Biochemist: The target is a DUF2087 domain-containing protein from Priestia: MYIDKYQISEEEIKKVLNIYFKEERLIQIPKKEKKRVIILLYISRKFQKNTYYTEKEVNEILKDVFEDFVMIRRYLIDYKFLNRNKEGTKYRVVNI

The starting binder is a nanobody: EVQLVESGGGLVQPGGSLTLSCAASGFKYSWYLVAWYRQAPGKKRELVAGIVNKHYINYMDSVKGRFTISRDNAKNSVYLQMNSLRAEDTAVYYCARDSGFGRPGDEGLHWGQGTLVTVSS

The predicted pose of the binder on its target:
């Protein structure tokens, strides 16, 4: 997982969250991968483990986070914080 | 540093209601899973209800429909509304925050002191 690649501390997570979130909304997607991994980790925790979501349900959760929620959804899939089936009809958070 | 303070416990008759409050300091609770646990005498501490956001709320089966967890960001507080109380709900109730980032399991939990709920005639 990308998290293992970057020995991320809780204190570093707090610093990044304080910079990139205002009133629980993401201000912008970080350009540096380490910071992007941190915000994606935080966003992934908004999903219940062992639960399947439709794409619409995923979008509703992510709409509260960022205007371009489709981009966030793609990042969550690409960084393997979420899995989806081939048809795009079932999503779930990756258990670590 | 990190503090969780429970309140609202007491003695109540079966069928009655209580509201438990958990006030937090030293962290932004919206970054964490916050949960109520309970422990009856001679039993293991068990998860009652947890909340991250309006899309992520869990209840143990025996309290579904009777208990409601909620949070108030402005007061940095989490509440447990307990209705239709039964004798089996008698326990010390604890508010807890999960370990957050990078620490799975209960070993990272921050606990309050607990508040006693007694359901008795």
């Amino acid at each position: 997982m990308y998290i293992d690649k970057y020995q991320i501390s809780e204190e570093e997570i707090k610093k990044v969250l304080n910079i990139y979130f205002k009133e629980e909304r993401l201000i912008q997607i970080p350009k540096k991968e380490k910071k992007r991994v941190i915000i994606l980790l935080y966003i992934s925790r908004k999903f219940q483990k062992n639960t399947y979501y439709t794409e619409k349900e995923v979008n509703e959760i992510l709409k509260d986070v960022f205007e371009d929620f489709v981009m966030i959804r793609r990042y969550l899939i690409d960084y393997k914080f979420l899995n989806r089936n081939k048809e795009g009809t079932k999503y779930r958070v990756v258990n670590i | 540093e990190v503090q969780l303070v429970e309140s609202g416990g007491g003695l109540v008759q079966p069928g009655g209601s209580l509201t438990l409050s958990c006030a937090a300091s030293g962290f932004k609770y919206s970054w964490y899973l916050v949960a109520w646990y309970r422990q009856a005498p001679g039993k293991k501490r068990e998860l009652v209800a947890g909340i991250v956001n309006k899309h992520y709320i869990n209840y143990m089966d025996s309290v579904k429909g009777r208990f409601t967890i909620s949070r108030d960001n402005a007061k940095n507080s989490v509440y447990l509304q307990m209705n239709s109380l039964r004798a089996e709900d008698t326990a010390v109730y604890y508010c807890a925050r999960d370990s957050g980032f990078g620490r799975p399991g209960d070993e990272g939990l921050h606990w309050g002191q607990g508040t006693l709920v007694t359901v008795s005639s």

Numbering each chain sequentially, without an antibody scheme, where do they meet?

Structural biologist: The structures and binding effects here are all predictions, not experimental results. The site is largely helical. The binder's CDR1 lies against target K14, L17, N18 and Y42; CDR2 meets target F47, Q48 and I61; and CDR3 reaches target I13, L41 and R45.

Biochemist: What does G100L do in CDR3? The glycine's backbone hydrogen-bonds to target R45.

Structural biologist: Predicted affinity increases, so this mutant becomes the parent for subsequent mutations and comparisons. Leucine keeps that bond and rests against target E10 and K14, while binder R103 and P104 also engage E10. The added packing probably outweighs losses elsewhere, including binder D98's salt bridge to target R45.

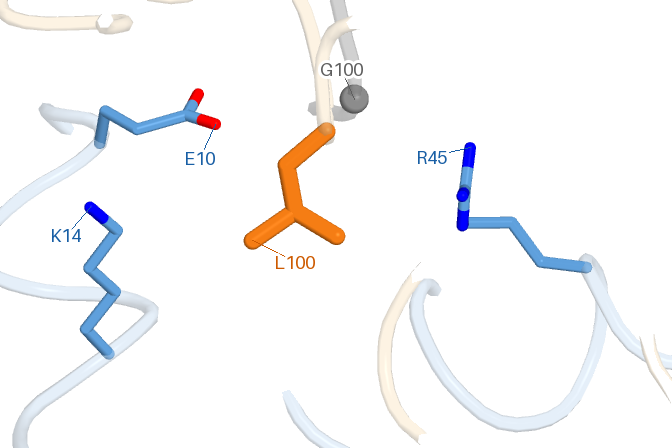
G100L beside target E10, K14 and R45, with the old residue gray, the new one orange and target residues blue. Here and below, any dashes link polar atoms that lie close in one sampled model; a bond that most other predictions lack is treated as absent in the text.

Biochemist: Binder R103 now forms a salt bridge with target D4 and contacts I8, S9 and E10. What about R103L?

Structural biologist: It is predicted to be damaging. Leucine settles against target I3 and I13 instead, and binder P104 and D106 lose contacts with target E10. Hydrophobic packing seems a poor exchange for arginine's charge and hydrogen bonding.

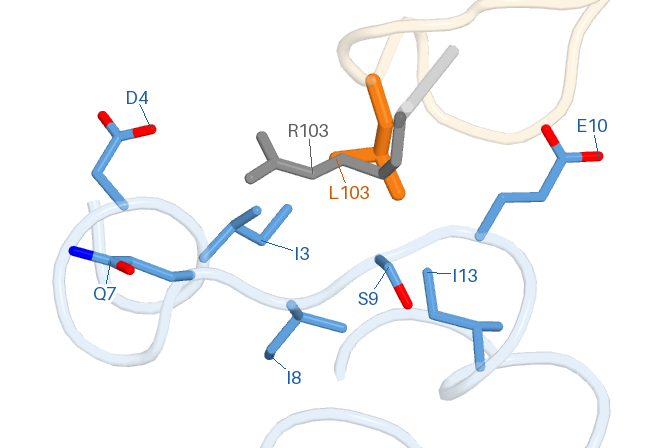
R103L with target I3, D4, I8, S9, E10 and I13.

Biochemist: In CDR2, the tyrosine at 56 lies along target K46, F47 and Q48. How does Y56R fare?

Structural biologist: Predicted affinity decreases. Arginine still touches target F47 and Q48 and hydrogen-bonds to the R45 backbone, but brings positive charge close to target R45 and K49. Losing the ring probably costs something, and repulsion may add to it.

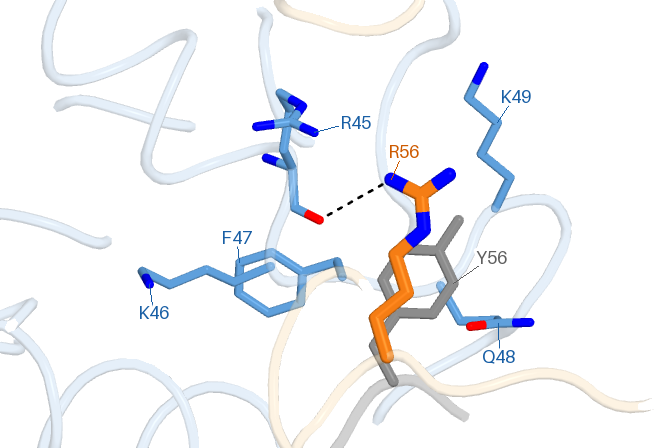
Y56R with target R45, K46, F47, Q48 and K49.

Biochemist: Suppose Y56N replaces that same tyrosine, together with G108F at a CDR3 position with no stable target contact?

Structural biologist: The pair is predicted to be damaging. Asparagine hydrogen-bonds to the backbone of target R45 and F47 and touches K46 and Q48, while binder F108 finds no lasting partner. Lost ring packing is a plausible cause, though this mutant cannot separate the mutations.

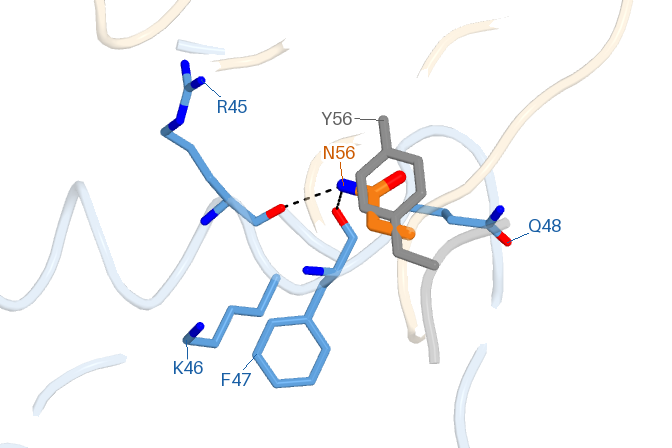
Y56N with target R45, K46, F47 and Q48.

Biochemist: Binder Y32, in CDR1, only grazes target K14 and R45 in this parent. What happens with Y32D?

Structural biologist: Predicted affinity decreases sharply, and no reliable binding arrangement emerges. Such light contacts do not explain so large an effect. The ring may support the loop's shape, or aspartate may be repelled by nearby target E10.

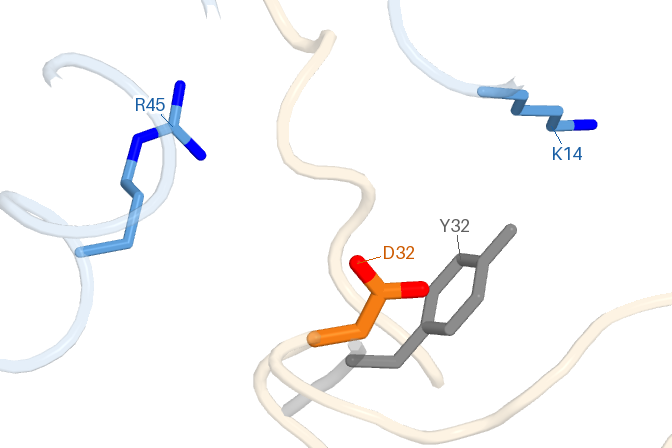
Y32D with target K14 and R45.

Biochemist: And F101L in CDR3? The phenylalanine contacts target E10, I13, L41, Y42 and R45.

Structural biologist: Predicted affinity increases, and F101L joins G100L in the parent. Leucine sits against target S9, E10 and I13. Some hydrogen bonds disappear, but binder S30 and Y32 now bond to target E24 and E10, respectively, and binder D98 regains its salt bridge to target R45. A smaller side chain may let the surrounding loops seat better.

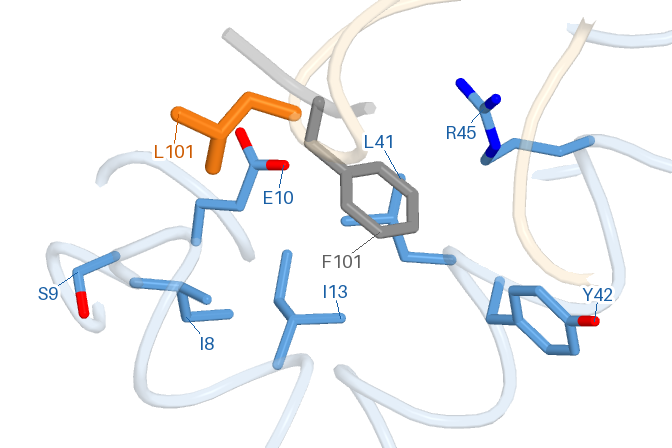
F101L with target S9, E10, I13, L41, Y42 and R45.

Biochemist: What about Y32D with H55T? Besides the tyrosine's bond to target E10, that involves a CDR2 histidine that touches target I61 and hydrogen-bonds to D64.

Structural biologist: The combination is predicted to be severely damaging, and the binder's placement is too uncertain to assign contacts. Y32D alone has a similar effect in the earlier parent, so it could suffice here. The contribution of H55T is unknown.

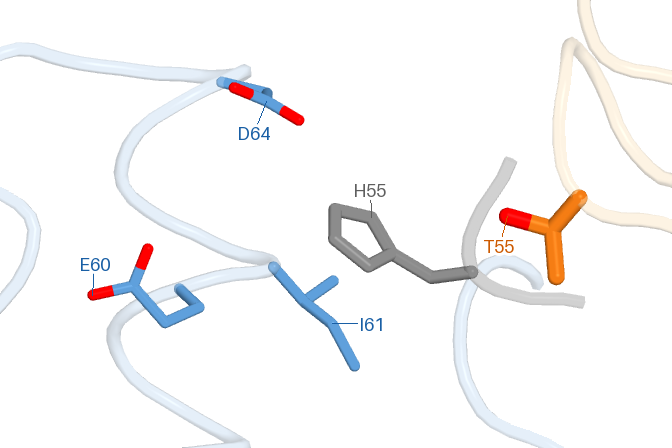
H55T with target E60, I61 and D64, the mutant overlaid on the parent's pose.

Biochemist: Binder W31 in CDR1 spans target K14, L17, N18 and Y42. What does W31N do?

Structural biologist: There is a large decrease in predicted affinity, again without a dependable pose. A small polar amide probably cannot cover the surface that tryptophan's broad indole does.

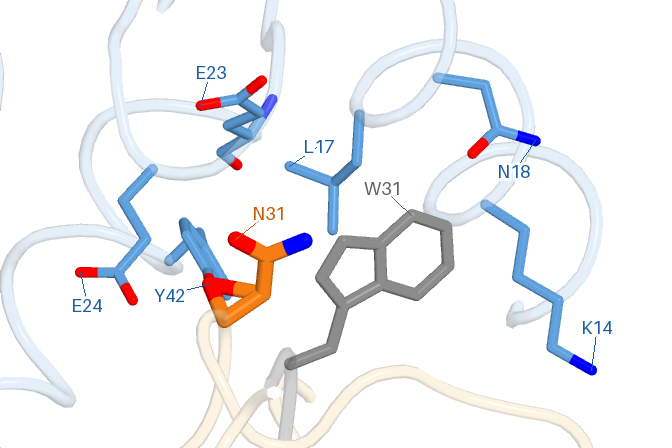
W31N with target K14, L17, N18 and Y42.

Biochemist: Take S99F with L101Y in CDR3. The serine's backbone bonds to target R45, and the leucine touches target S9, E10 and I13.

Structural biologist: Together they are predicted to be highly damaging. Phenylalanine occupies target E10, I13 and K14, while tyrosine lies against target L41 and R45. Binder D98 loses its salt bridge, and binder D106 approaches the similarly charged target E10. The added bulk appears to rearrange the loop, but neither mutation can be blamed individually.

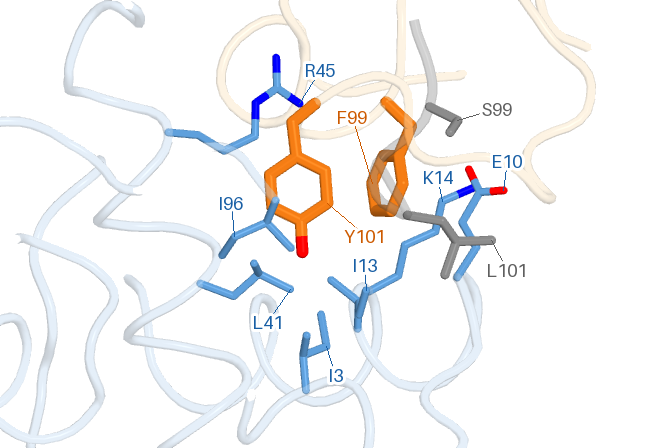
S99F and L101Y with target E10, I13, K14, L41 and R45, the parent overlaid on the new pose.

Biochemist: How about S30G with N58T? In CDR1, the serine touches target E24 and hydrogen-bonds to it and, through its backbone, to target Y42. In CDR2, the asparagine just brushes target Q48.

Structural biologist: Predicted affinity decreases steeply. Glycine scarcely reaches target E24 and Y42, threonine remains marginal at Q48, and CDR3 loses contacts with target S9 and E10. Removing serine's anchoring and loosening the loop could explain this, although N58T may contribute.

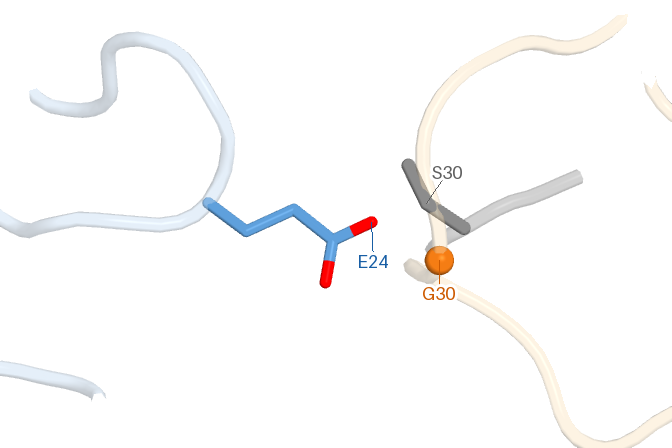
S30G with target E24.

Biochemist: And Y56N with G102S? The tyrosine still lies along target K46, F47 and Q48, and the CDR3 glycine's backbone bonds to target R45.

Structural biologist: This pair is predicted to be damaging. Asparagine again bonds to the backbone of target R45 and F47, while serine loses glycine's bond and only skims target K49 and I96. Either that loss or the missing ring could be responsible.

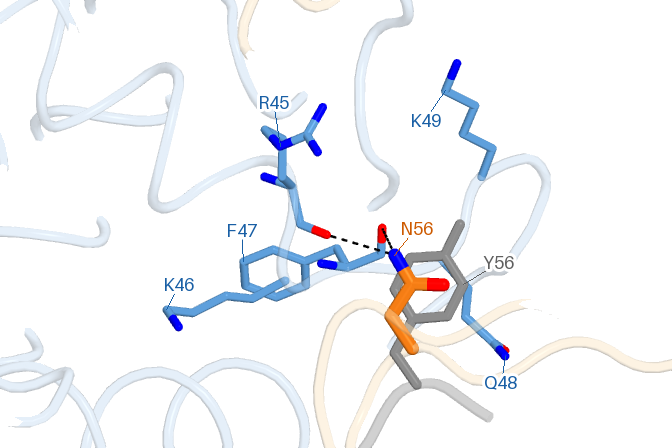
Y56N with target R45, K46, F47, Q48 and K49.

Biochemist: What if Y56R replaces that tyrosine alongside R103F? In this parent, binder R103 hydrogen-bonds to target S44 and leans on V93 and I96.

Structural biologist: Predicted affinity decreases. Binder R56 again approaches the positive target R45 and K49, and phenylalanine moves to target I3, I13 and L41. Binder Y32, S99 and L100 lose hydrogen bonds. The result echoes Y56R and R103L, so both mutations may contribute.

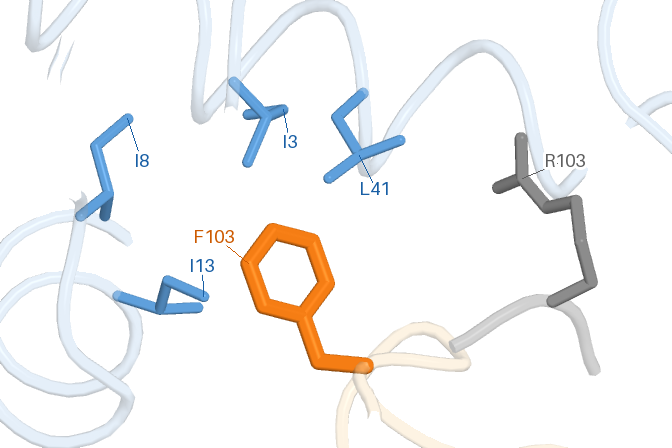
R103F with target I3, I8, I13 and L41, the parent overlaid on the new pose.

Biochemist: Within CDR2, what about N53R with Y56G? The asparagine lightly touches target K46, beside the tyrosine's patch.

Structural biologist: They are predicted to be strongly damaging. Arginine gains a salt bridge to target E24 and a hydrogen bond to Y42, but sits against the positive target K46. Glycine retains only a faint contact with target Q48. Lost ring packing and repulsion may together outweigh the new bonds.

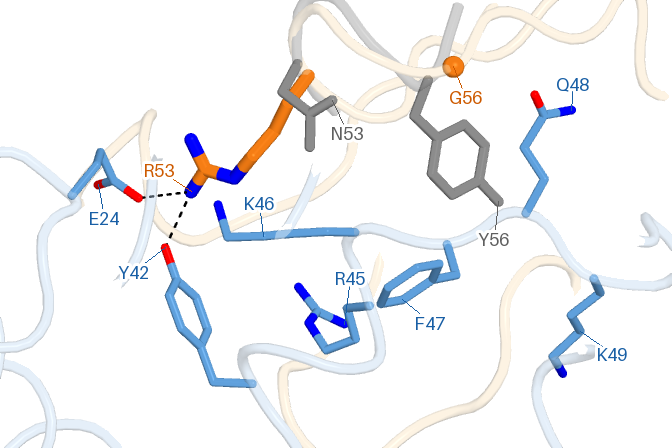
N53R and Y56G with target E24, Y42, K46, F47 and Q48.

Biochemist: What does Y56N do by itself at the target's K46, F47 and Q48 patch?

Structural biologist: Predicted affinity decreases with this mutation alone. Asparagine bonds to the backbone of target R45 and F47 but packs only against Q48, and binder L101 loses contact with target S9 and E10. These hydrogen bonds apparently cannot replace a broad aromatic surface, which fits the arginine and glycine mutants too.

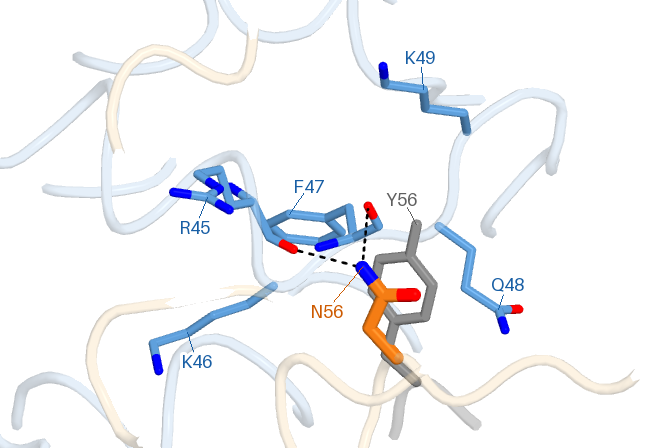
Y56N alone with target R45, K46, F47 and Q48.

Biochemist: In CDR1, consider K28P with Y29V. The lysine hydrogen-bonds to target N18, and the tyrosine has no persistent target contact.

Structural biologist: The pair is predicted to be advantageous, and both enter the parent. Neither new residue holds onto the target. Binder framework residues R71 and N73 gain a salt bridge and a hydrogen bond, respectively, to target E24, while binder S30, Y32 and G102 lose hydrogen bonds. The contacts offer no clear explanation, though the pair may reshape CDR1 favorably.

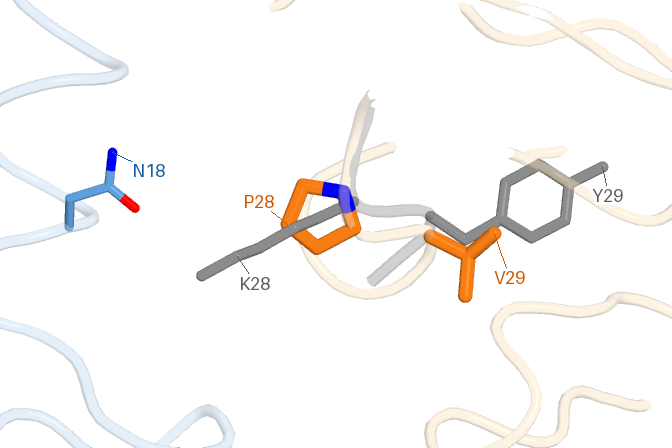
K28P and Y29V with target N18.

Biochemist: What about W31F, where the tryptophan still covers target K14, L17, N18 and Y42?

Structural biologist: It is predicted to be damaging. Phenylalanine keeps target L17 and Y42 and adds F21, but gives up K14 and N18; binder D98 also loses its salt bridge. Taken with W31N, this suggests that a smaller ring does only part of the indole's job.

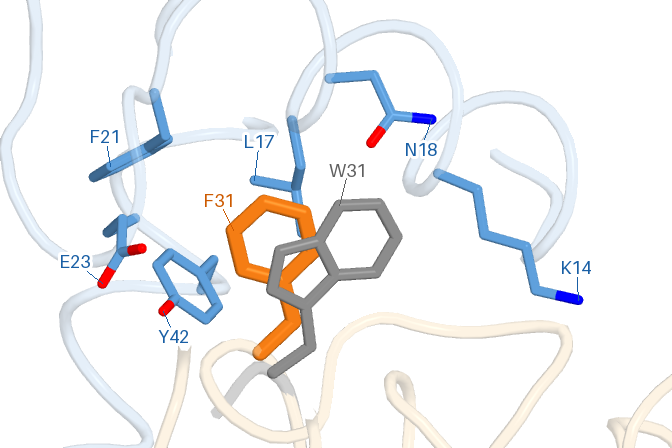
W31F with target K14, L17, N18, F21 and Y42.

Biochemist: And S30H with R103K? The serine now touches target E24 and bonds through its backbone to target Y42, while the arginine no longer has a stable target contact.

Structural biologist: Predicted affinity increases, and both mutations are kept. Histidine preserves serine's contacts, extends onto target E23 and hydrogen-bonds to its backbone. Lysine makes no lasting contact. Histidine's longer reach is a plausible reason, but the mutations are not assessed separately.

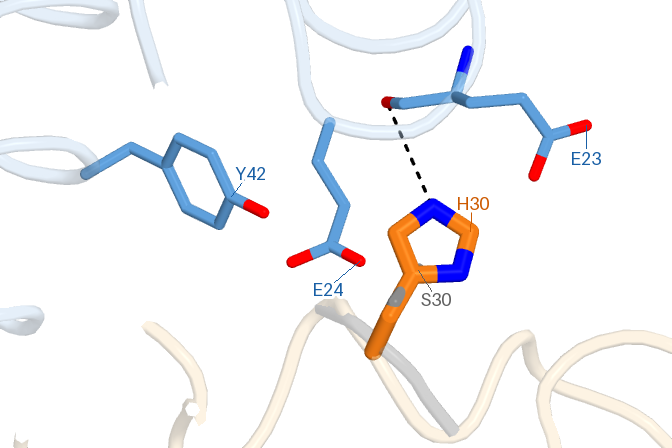
S30H with target E23, E24 and Y42.

Biochemist: Which design ranks highest overall?

Structural biologist: That last mutant, carrying K28P, Y29V, S30H, G100L, F101L and R103K. Its predicted affinity is far above the starting binder's, and its interface is modelled with confidence. Its sequence is: EVQLVESGGGLVQPGGSLTLSCAASGFPVHWYLVAWYRQAPGKKRELVAGIVNKHYINYMDSVKGRFTISRDNAKNSVYLQMNSLRAEDTAVYYCARDSLLGKPGDEGLHWGQGTLVTVSS

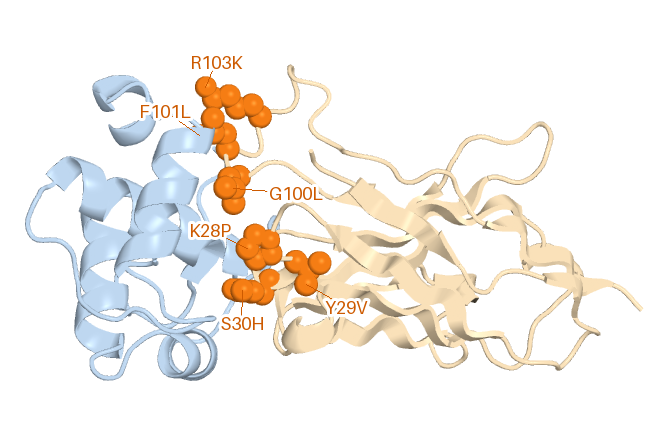
The final complex, with the target pale blue, the binder pale orange and side chains that differ from the start as orange spheres.

Biochemist: So what does this target want from a binder?

Structural biologist: The predictions favor large aromatics at binder positions 31 and 56: tryptophan across target K14, L17, N18 and Y42, and tyrosine along target K46, F47 and Q48. They favor leucines at binder 100 and 101 against target E10 and I13, and keeping binder Y32 despite its sparse contacts. With less certainty, because the mutations come in pairs, they favor binder P28 with V29, and H30 with K103.

Polar contacts surround that packing in the best model: binder H30, R71 and N73 meet target E24, binder K54 and H55 meet target D64, and binder D98 and S99 meet target R45. Their individual importance remains untested.

On the binder, the predictions argue against shrinking W31, putting aspartate at 32, or trading Y56 for a small or positive residue. They also disfavor a hydrophobic residue at 103 and, on paired evidence only, glycine at 30 or aromatics at both 99 and 101.